Scientist: The target is a bacterial DUF1571 domain-containing protein, possibly just one domain of it: MSIAAKAKDHSTENRVLAVAKEMASAFQSVGDYTCDVETVFYQGGQHGTGYERYRFKFYFKRKKKIRVDFSEPYPGTIVIYSEGKEEATVIPFGFMPGLKFNLSLKNPMVKTPSGQRLDQTDMGYFIDFVFRSLKKIEQEDGELREEREKVTFFLNALDHVNQEKMGKYRIVISKKNWLPIGIERYKLDGTPVESMQIRNYSINTHLDDHLFHPWDRQ

The starting design is a 93-residue minibinder: MRFRLIFDDDGDDEVIEAFISAFEIFKDRLGDLDFDLTFRLFKLDDDDLYFAIKLKGNGKSRKFYFSPEEFLEFLKNMTDEELKIFFNFLSRR

Folding the sequences together gives this model.
């Protein structure tokens, strides 16, 4: 990183905050959404191996219902969370519709490999994290690259999972809906930690409540 | 088929006895199955004790995690046949 970072002007800082406000504003109008997510979790450098890949469809409905339909690594598994509970319901592998079990949100089986709780996995939580992080930094080093259809910005912040260590974020925002489409997290030394791609947002389609109770349909 | 209970961490005697009781209930209900199960008692976070349950069969292994309370509720809400079907399915995937 060069000495040029000290010369960042106030118009760039204003634009970073304006983008964060646009993201927050856009999410305020979201009653429900679905998207396709691919996330890679890097486990660090034992012989250059050690990443875990997750692919799933994510369902969100206010206030706050979450459903995750895994295609990788647990194809057919469904995980469901409803607001006010300290548990998630797991429907394993989708082959026995009546089979389910409930797990505490502390249980590793319903956390991401990085330890993120299920009730904190929605875009509303992430957008709030970004906004709060930007408002707390006295000397913002935010860098923003604006293109015709997207904005990419960079943020140093305590990690969004457990707020223990500073990390670097690269966040790609679609100008079509002002929602994240790429979230990359790194250690301060540049080592990758987590990479997320989000595609195929469907917003405010009035998701049927039974999606969050699939055994009710048989 | 083998059932094993391994203690990686320690805890209060009452908590340890609850884990042993849950393990014995599970063992009695499942009987003979086509896979190996290893229960490991470990600390999740600083203080919480959990079962890590390793299922091994057909050259594959899977891990599950339960607190004693979660595990006993899981056992309570399933018939013996459902438990057998569930674990047989997991051993083959």
């Amino acid at each position: 990183m060069s000495i040029a970072a000290k010369a960042k002007d106030h118009s760039t800082e204003n634009r970073v905050l304006a983008v964060a406000k646009e993201m927050a504003s856009a999410f305020q109008s979201v009653g429900d959404y679905t998207c396709d997510v691919e996330t890679v979790f890097y486990q660090g450098g034992q012989h250059g191996t050690g990443y875990e890949r997750y692919r799933f469809k994510f369902y969100f409905k206010r206030k706050k219902k979450i459903r995750v339909d895994f295609s990788e690594p647990y194809p057919g598994t469904i995980v469901i969370y409803s607001e006010g509970k300290e548990e998630a319901t797991v429907i394993p592998f989708g082959f026995m519709p009546g089979l389910k079990f409930n797990l505490s949100l502390k249980n590793p089986m319903v956390k991401t490999p990085s330890g993120q709780r299920l009730d904190q996995t929605d875009m509303g939580y992430f957008i709030d994290f970004v906004f709060r992080s930007l408002k707390k930094i006295e000397q913002e080093d935010g860098e923003l690259r604006e293109e015709r259809e997207k904005v990419t910005f960079f943020l140093n912040a305590l990690d969004h999972v457990n707020q223990e260590k500073m990390g670097k974020y690269r966040i790609v925002i679609s100008k079509k809906n002002w929602l994240p489409i790429g979230i990359e997290r790194y250690k301060l030394d540049g080592t990758p930690v987590e990479s997320m791609q989000i595609r195929n947002y469907s917003i405010n389609t009035h998701l049927d409540d039974h999606l969050f109770h699939p055994w009710d349909r048989q | 088929m083998r059932f094993r209970l391994i203690f990686d961490d320690d805890g209060d005697d009452e908590v340890i006895e609850a884990f042993i009781s849950a393990f014995e209930i599970f063992k009695d209900r499942l009987g003979d199955l086509d896979f190996d199960l290893t229960f490991r008692l470990f600390k999740l976070d600083d203080d919480d004790l959990y079962f890590a349950i390793k299922l091994k069969g057909n050259g594959k292994s899977r891990k599950f995690y339960f607190s004693p309370e979660e595990f006993l509720e899981f056992l309570k809400n399933m018939t013996d046949e459902e438990l057998k079907i569930f674990f047989n399915f997991l051993s083959r995937r």

Where do they meet?

Colleague: Every structure and binding effect here is a model prediction, not an experimental finding. The binder's helices and a connecting loop cover a hydrophobic stretch of the target: Pro92, Phe93, Phe95, Met96, Leu99, Phe101 and Leu103. Its strands meet the target's Lys106, Asn107, Pro108 and Met109 loop. Binder Glu70 hydrogen-bonds to target Asn107 and the backbone of Ser104.

Scientist: In the first trial, is complex formation favoured or disfavoured by Y65M+I85D?

Colleague: Neither, by prediction, so the start remains the working design. On the binder's fourth strand, Met65 keeps tyrosine's backbone hydrogen bond to target Asn107 and its packing against Pro108 and Met109, suggesting the ring is dispensable. Binder Ile85 only grazed the target, and aspartate makes no lasting contact. New packing appears elsewhere, while binder Asp48 loses its salt bridge to target Lys106.

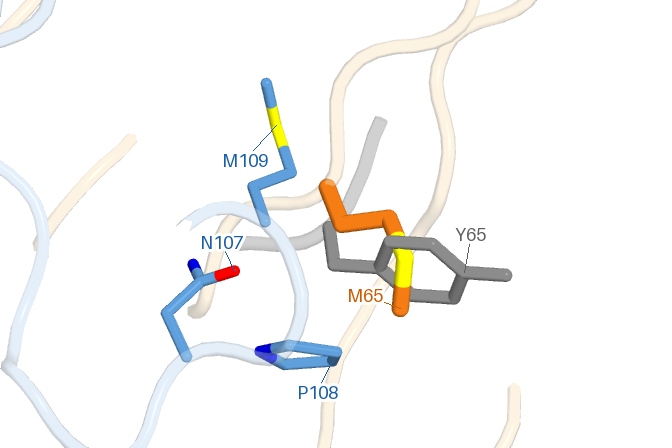
Y65M beside target Asn107, Pro108 and Met109, with the old side chain gray, the new one orange and target residues blue. Throughout, dashed lines are the polar contacts of just the one model drawn; the text follows the consensus of the predictions, so the two can differ.

Scientist: Evaluate F64W+Y65D+F66Y+E70D: better binder, worse, or equivalent?

Colleague: A far worse predicted binder, with no reliable placement. The three strand residues covered target Leu103, Pro108 and Met109. Charge at binder position 65 may suit that surface poorly, and Asp70 may be too short for glutamate's hydrogen bonds, but the effects can't be separated.

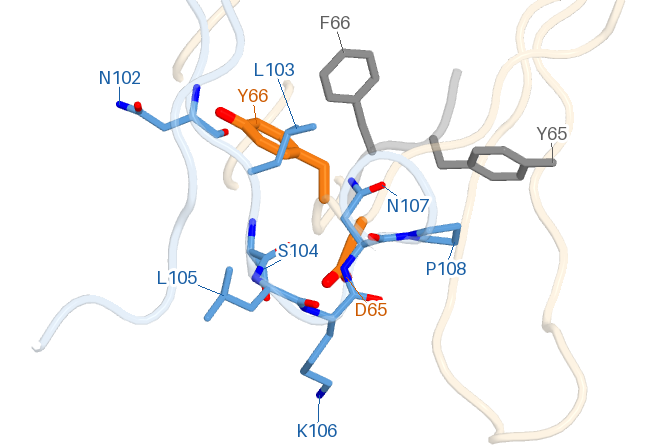
F66Y and Y65D, overlaid on the earlier pose, near target Leu103, Asn107 and Pro108.

Scientist: What is the net effect of D12F+L90S?

Colleague: A predicted gain, giving a new working design. Binder loop position 12 has no steady target contact either way, and Ser90 in the third helix only brushes target Phe93, which leucine packed against. Binder Arg62 picks up target Tyr74, while binder Phe86 leaves target Leu99. These contacts don't readily explain the gain.

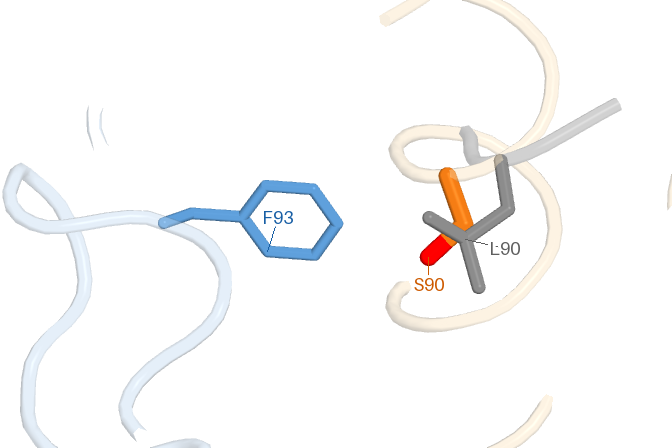
L90S beside target Phe93.

Scientist: Does L44E+M78F do anything to binding?

Colleague: Yes, it is expected to weaken it. In the binder's loop, Phe78 keeps methionine's contact with target Leu99 and adds Lys100. On the second strand, however, Glu44 largely gives up leucine's packing against target Pro108. A carboxylate is a poor partner for proline's nonpolar ring, so that is the likelier cost.

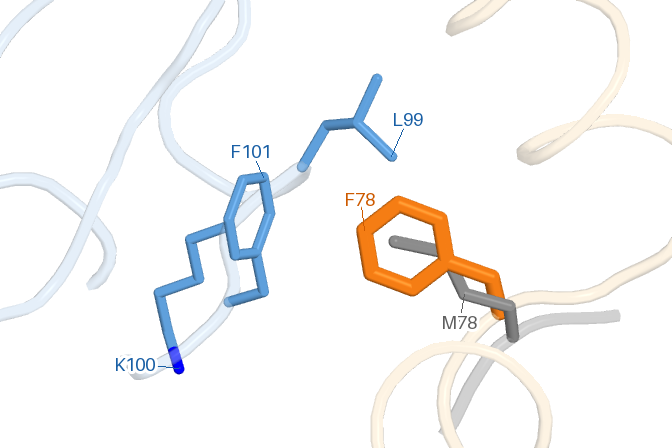
M78F beside target Leu99, Lys100 and Phe101.

Scientist: Is the complex favoured or disfavoured by F64L+F74L+M78F+R93Q?

Colleague: Favoured in the model, and all four carry forward. The binder's Leu64 and Leu74 keep the old rings' contacts with target Met109 and Phe101, respectively. Binder Phe78 spans target Leu99, Lys100 and Phe101, and binder Gln93 reaches target Tyr74, where arginine had no steady partner. Broader packing may help, though no single substitution can take the credit.

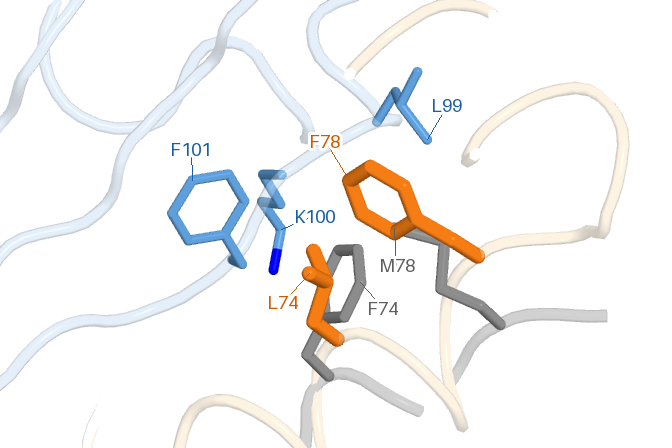
M78F and F74L near target Leu99, Lys100 and Phe101.

Scientist: How does Y50R+F78L+E82D+F89L rate as a binder?

Colleague: Far worse by prediction, and its position is uncertain. The binder's Tyr50 lay against target Asn107, Phe78 and Glu82 against Leu99, and Phe89 against Phe93. Shortening three side chains may thin the hydrophobic contact, while arginine brings positive charge toward a loop carrying target Lys106.

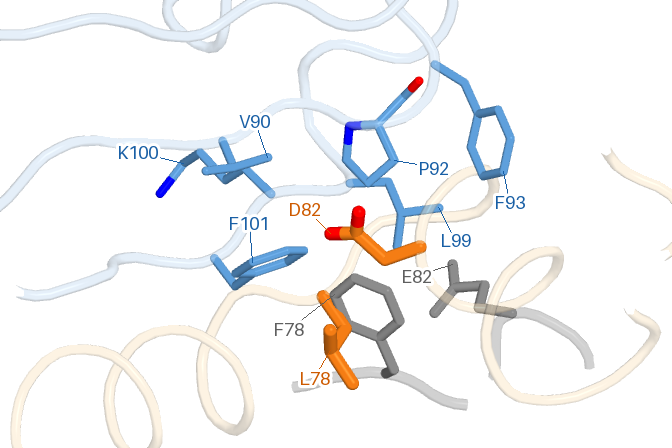
F78L and E82D, overlaid on the earlier pose, near target Leu99, Lys100 and Phe101.

Scientist: What is the net effect of Y65I+F78E?

Colleague: A large predicted loss. Binder Ile65 preserves tyrosine's contacts, but Glu78 only skims target Leu99 and Lys100 and loses Phe101. The salt bridge to target Lys106 also goes. Replacing a ring with a charge on a hydrophobic patch probably hurts, even with a lysine nearby.

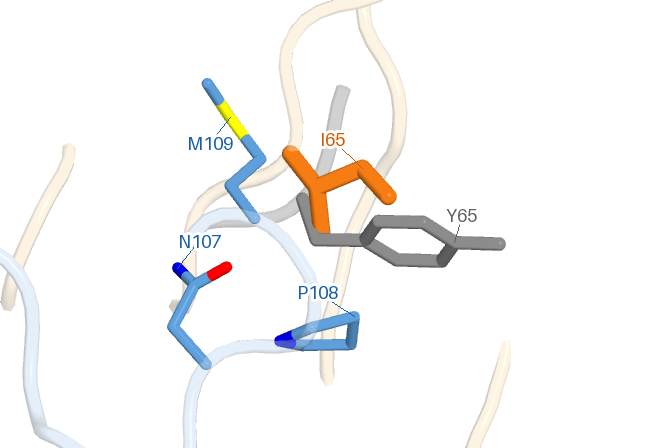
Y65I beside target Asn107, Pro108 and Met109.

Scientist: Does D48E+Y65H+L74I+F86M change binding at all?

Colleague: Yes, it weakens the predicted binding greatly. Binder Glu48 retains the salt bridge, and Ile74 still meets target Phe101. But His65 loses target Pro108, Met86 loses target Pro92, and binder Arg62 leaves target Tyr74. Aromatic rings stack well on prolines, so those two lost proline contacts are plausible causes.

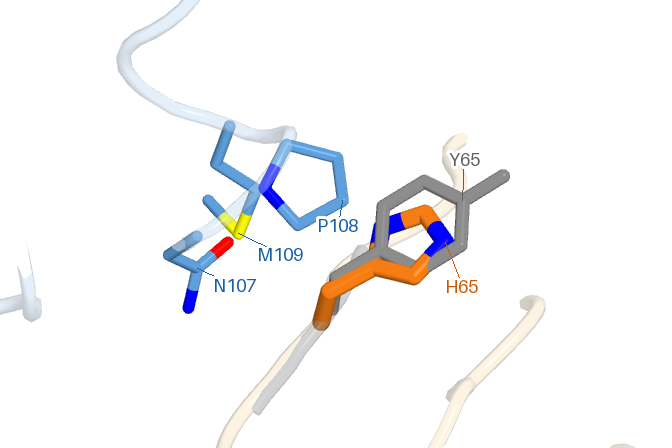
Y65H beside target Asn107, Pro108 and Met109.

Scientist: Is association favoured or disfavoured by Y50F+Y65P?

Colleague: Strongly disfavoured in the prediction, with no trustworthy arrangement. Binder position 50, beside target Asn107, loses only a hydroxyl. Position 65 bonded to that asparagine through its backbone, and proline, lacking an amide hydrogen and fitting strands poorly, is the stronger suspect.

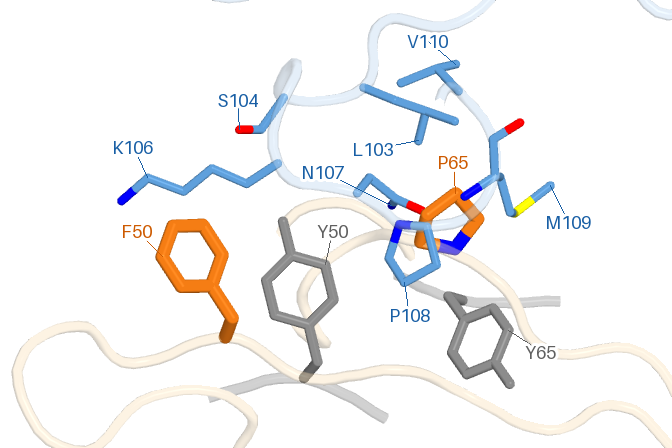
Y65P and Y50F, overlaid on the earlier pose, near target Asn107, Pro108 and Met109.

Scientist: Evaluate E70K+F86W: better, worse, or equivalent?

Colleague: Far worse as modelled, without a dependable docking position. From the binder's second helix, Glu70 packed against target Leu103 and hydrogen-bonded to Ser104 and Asn107. Lysine's amine cannot accept hydrogen bonds as a carboxylate does. Tryptophan may also crowd the space binder Phe86 filled beside target Pro92 and Phe101.

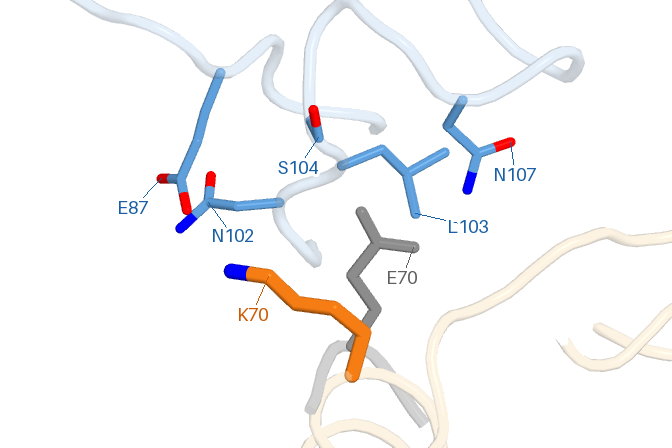
E70K, overlaid on the earlier pose, near target Leu103, Ser104 and Asn107.

Scientist: What does F89L+S91A do on balance?

Colleague: It brings a predicted gain and becomes the working design. In the binder's third helix, Leu89 keeps the contact with target Phe93, while position 91 still has no steady partner. The binder's Phe86 and Gln93 now reach target Phe93, and Gln93 hydrogen-bonds to the backbone of target Pro75, although binder Phe78 loses target Phe101 and binder Ile85 loses target Phe93. Perhaps the smaller leucine and helix-favouring alanine let this end settle better.

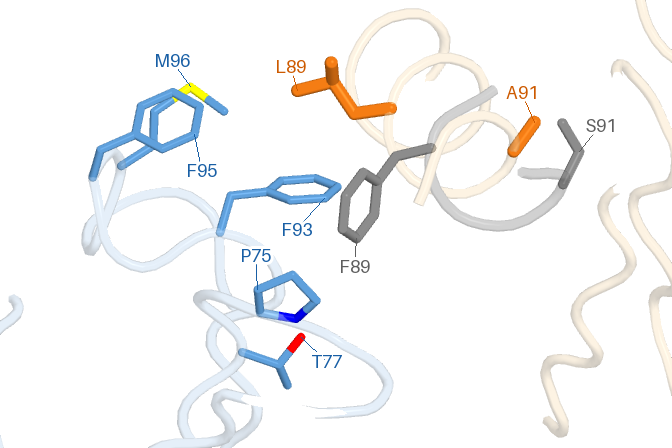
F89L and S91A near target Pro75, Phe93, Phe95 and Met96.

Scientist: Does L44E+A52S affect binding?

Colleague: Yes, the model says it weakens it. Binder Glu44 again makes only glancing contact with target Pro108, and the hydrogen bond to target Pro75 disappears. Binder position 52 has no steady target contact either way. Both trials containing L44E fare worse, which points toward leucine there without isolating it.

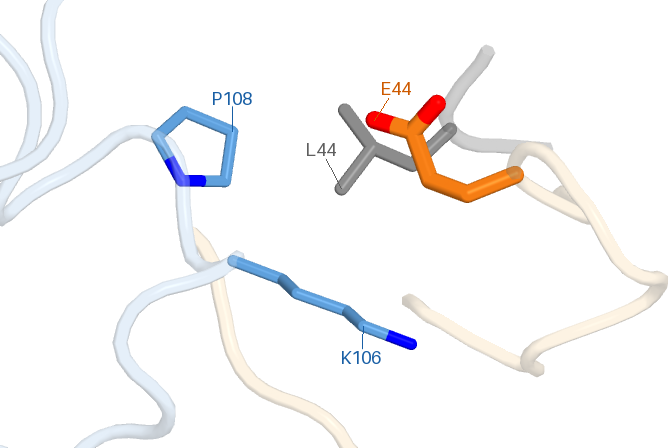
L44E beside target Lys106 and Pro108.

Scientist: Is complex formation favoured or disfavoured by Y50F+F86L?

Colleague: Disfavoured, by prediction. Binder Phe50 keeps tyrosine's packing on target Asn107 and Pro108. Binder Leu86 holds target Pro92 and Phe101 but misses Phe93. The binder's Gln93 and Arg62 lose their contacts too, despite some packing regained elsewhere. Leucine may be too small to bridge what the ring did.

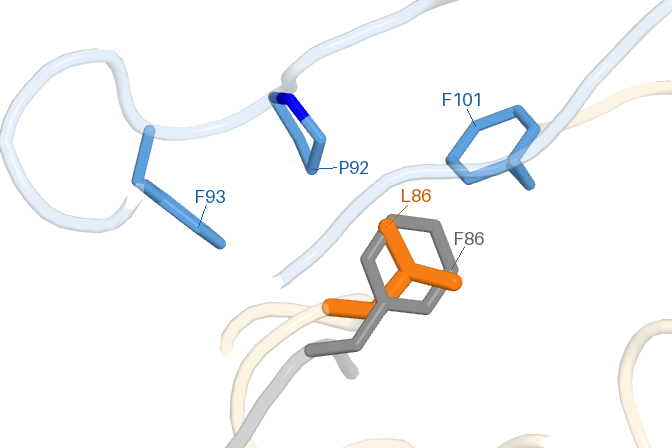
F86L beside target Pro92, Phe93 and Phe101.

Scientist: Is Y50A+R62Y+F78A+E82Q a better, worse or equivalent binder?

Colleague: A much worse one in the model, which cannot place it with confidence. The alanines remove binder rings from target Asn107 and Pro108 on one side and Leu99 and Lys100 on the other, probably leaving gaps. The substitutions facing target Tyr74 and Leu99, R62Y and E82Q, can't be judged separately.

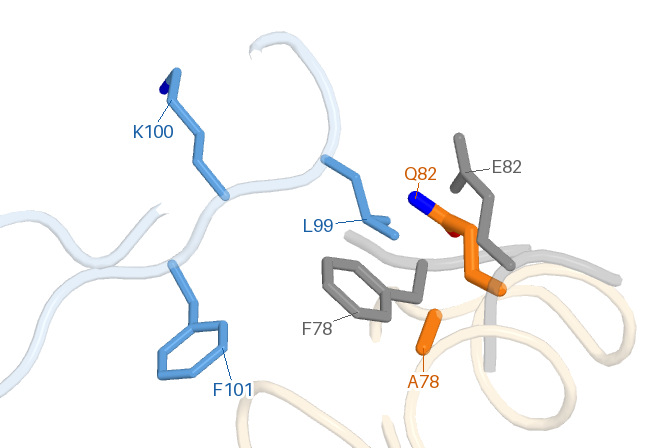
E82Q and F78A, overlaid on the earlier pose, near target Leu99, Lys100 and Phe101.

Scientist: What is the net effect of Y50Q+Y65L+E82M+Q93Y?

Colleague: A large predicted loss, with the binding geometry unresolved. Both binder tyrosines against target Pro108 go, along with Glu82 beside target Leu99 and the glutamine that bonded to target Pro75. Several supports may fail together.

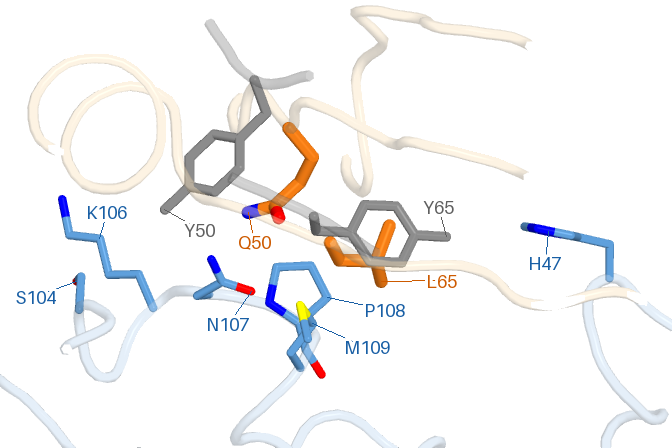
Y65L and Y50Q, overlaid on the earlier pose, near target Asn107, Pro108 and Met109.

Scientist: Which design is best overall?

Colleague: The one carrying D12F+F64L+F74L+M78F+F89L+L90S+S91A+R93Q, predicted to bind far better than the start, with a confidently modelled interface: MRFRLIFDDDGFDEVIEAFISAFEIFKDRLGDLDFDLTFRLFKLDDDDLYFAIKLKGNGKSRKLYFSPEEFLELLKNFTDEELKIFFNLSARQ

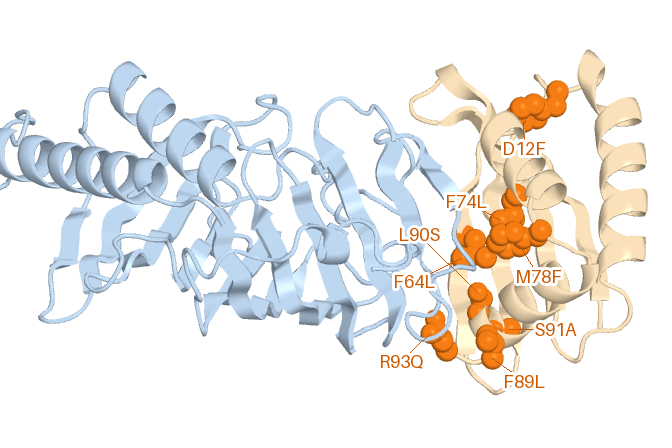
The whole final complex, target pale blue and binder pale orange, with side chains that differ from the start as orange spheres.

Scientist: So what does this target want from a binder?

Colleague: The predictions favour hydrophobic cover with a few well-placed polar contacts, though every trial combines substitutions, so individual preferences are inferred. On the target's hydrophobic stretch, they favour binder Phe78 against Leu99 and Lys100, and Phe86 across Pro92, Phe93 and Phe101. Leucine suffices at binder positions 64, 74 and 89. Around target Pro108, they favour binder Leu44, Tyr50 and a nonpolar or aromatic residue at 65, with its backbone free to bond to target Asn107. The polar contacts to keep are binder Glu70 with target Ser104 and Asn107, binder Asp48 with target Lys106, and binder Gln93 with target Pro75.

They argue against acidic side chains at binder positions 44, 65 and 78, proline at 65, shortening or reversing the charge of Glu70, and giving up the rings at 50, 78 and 86.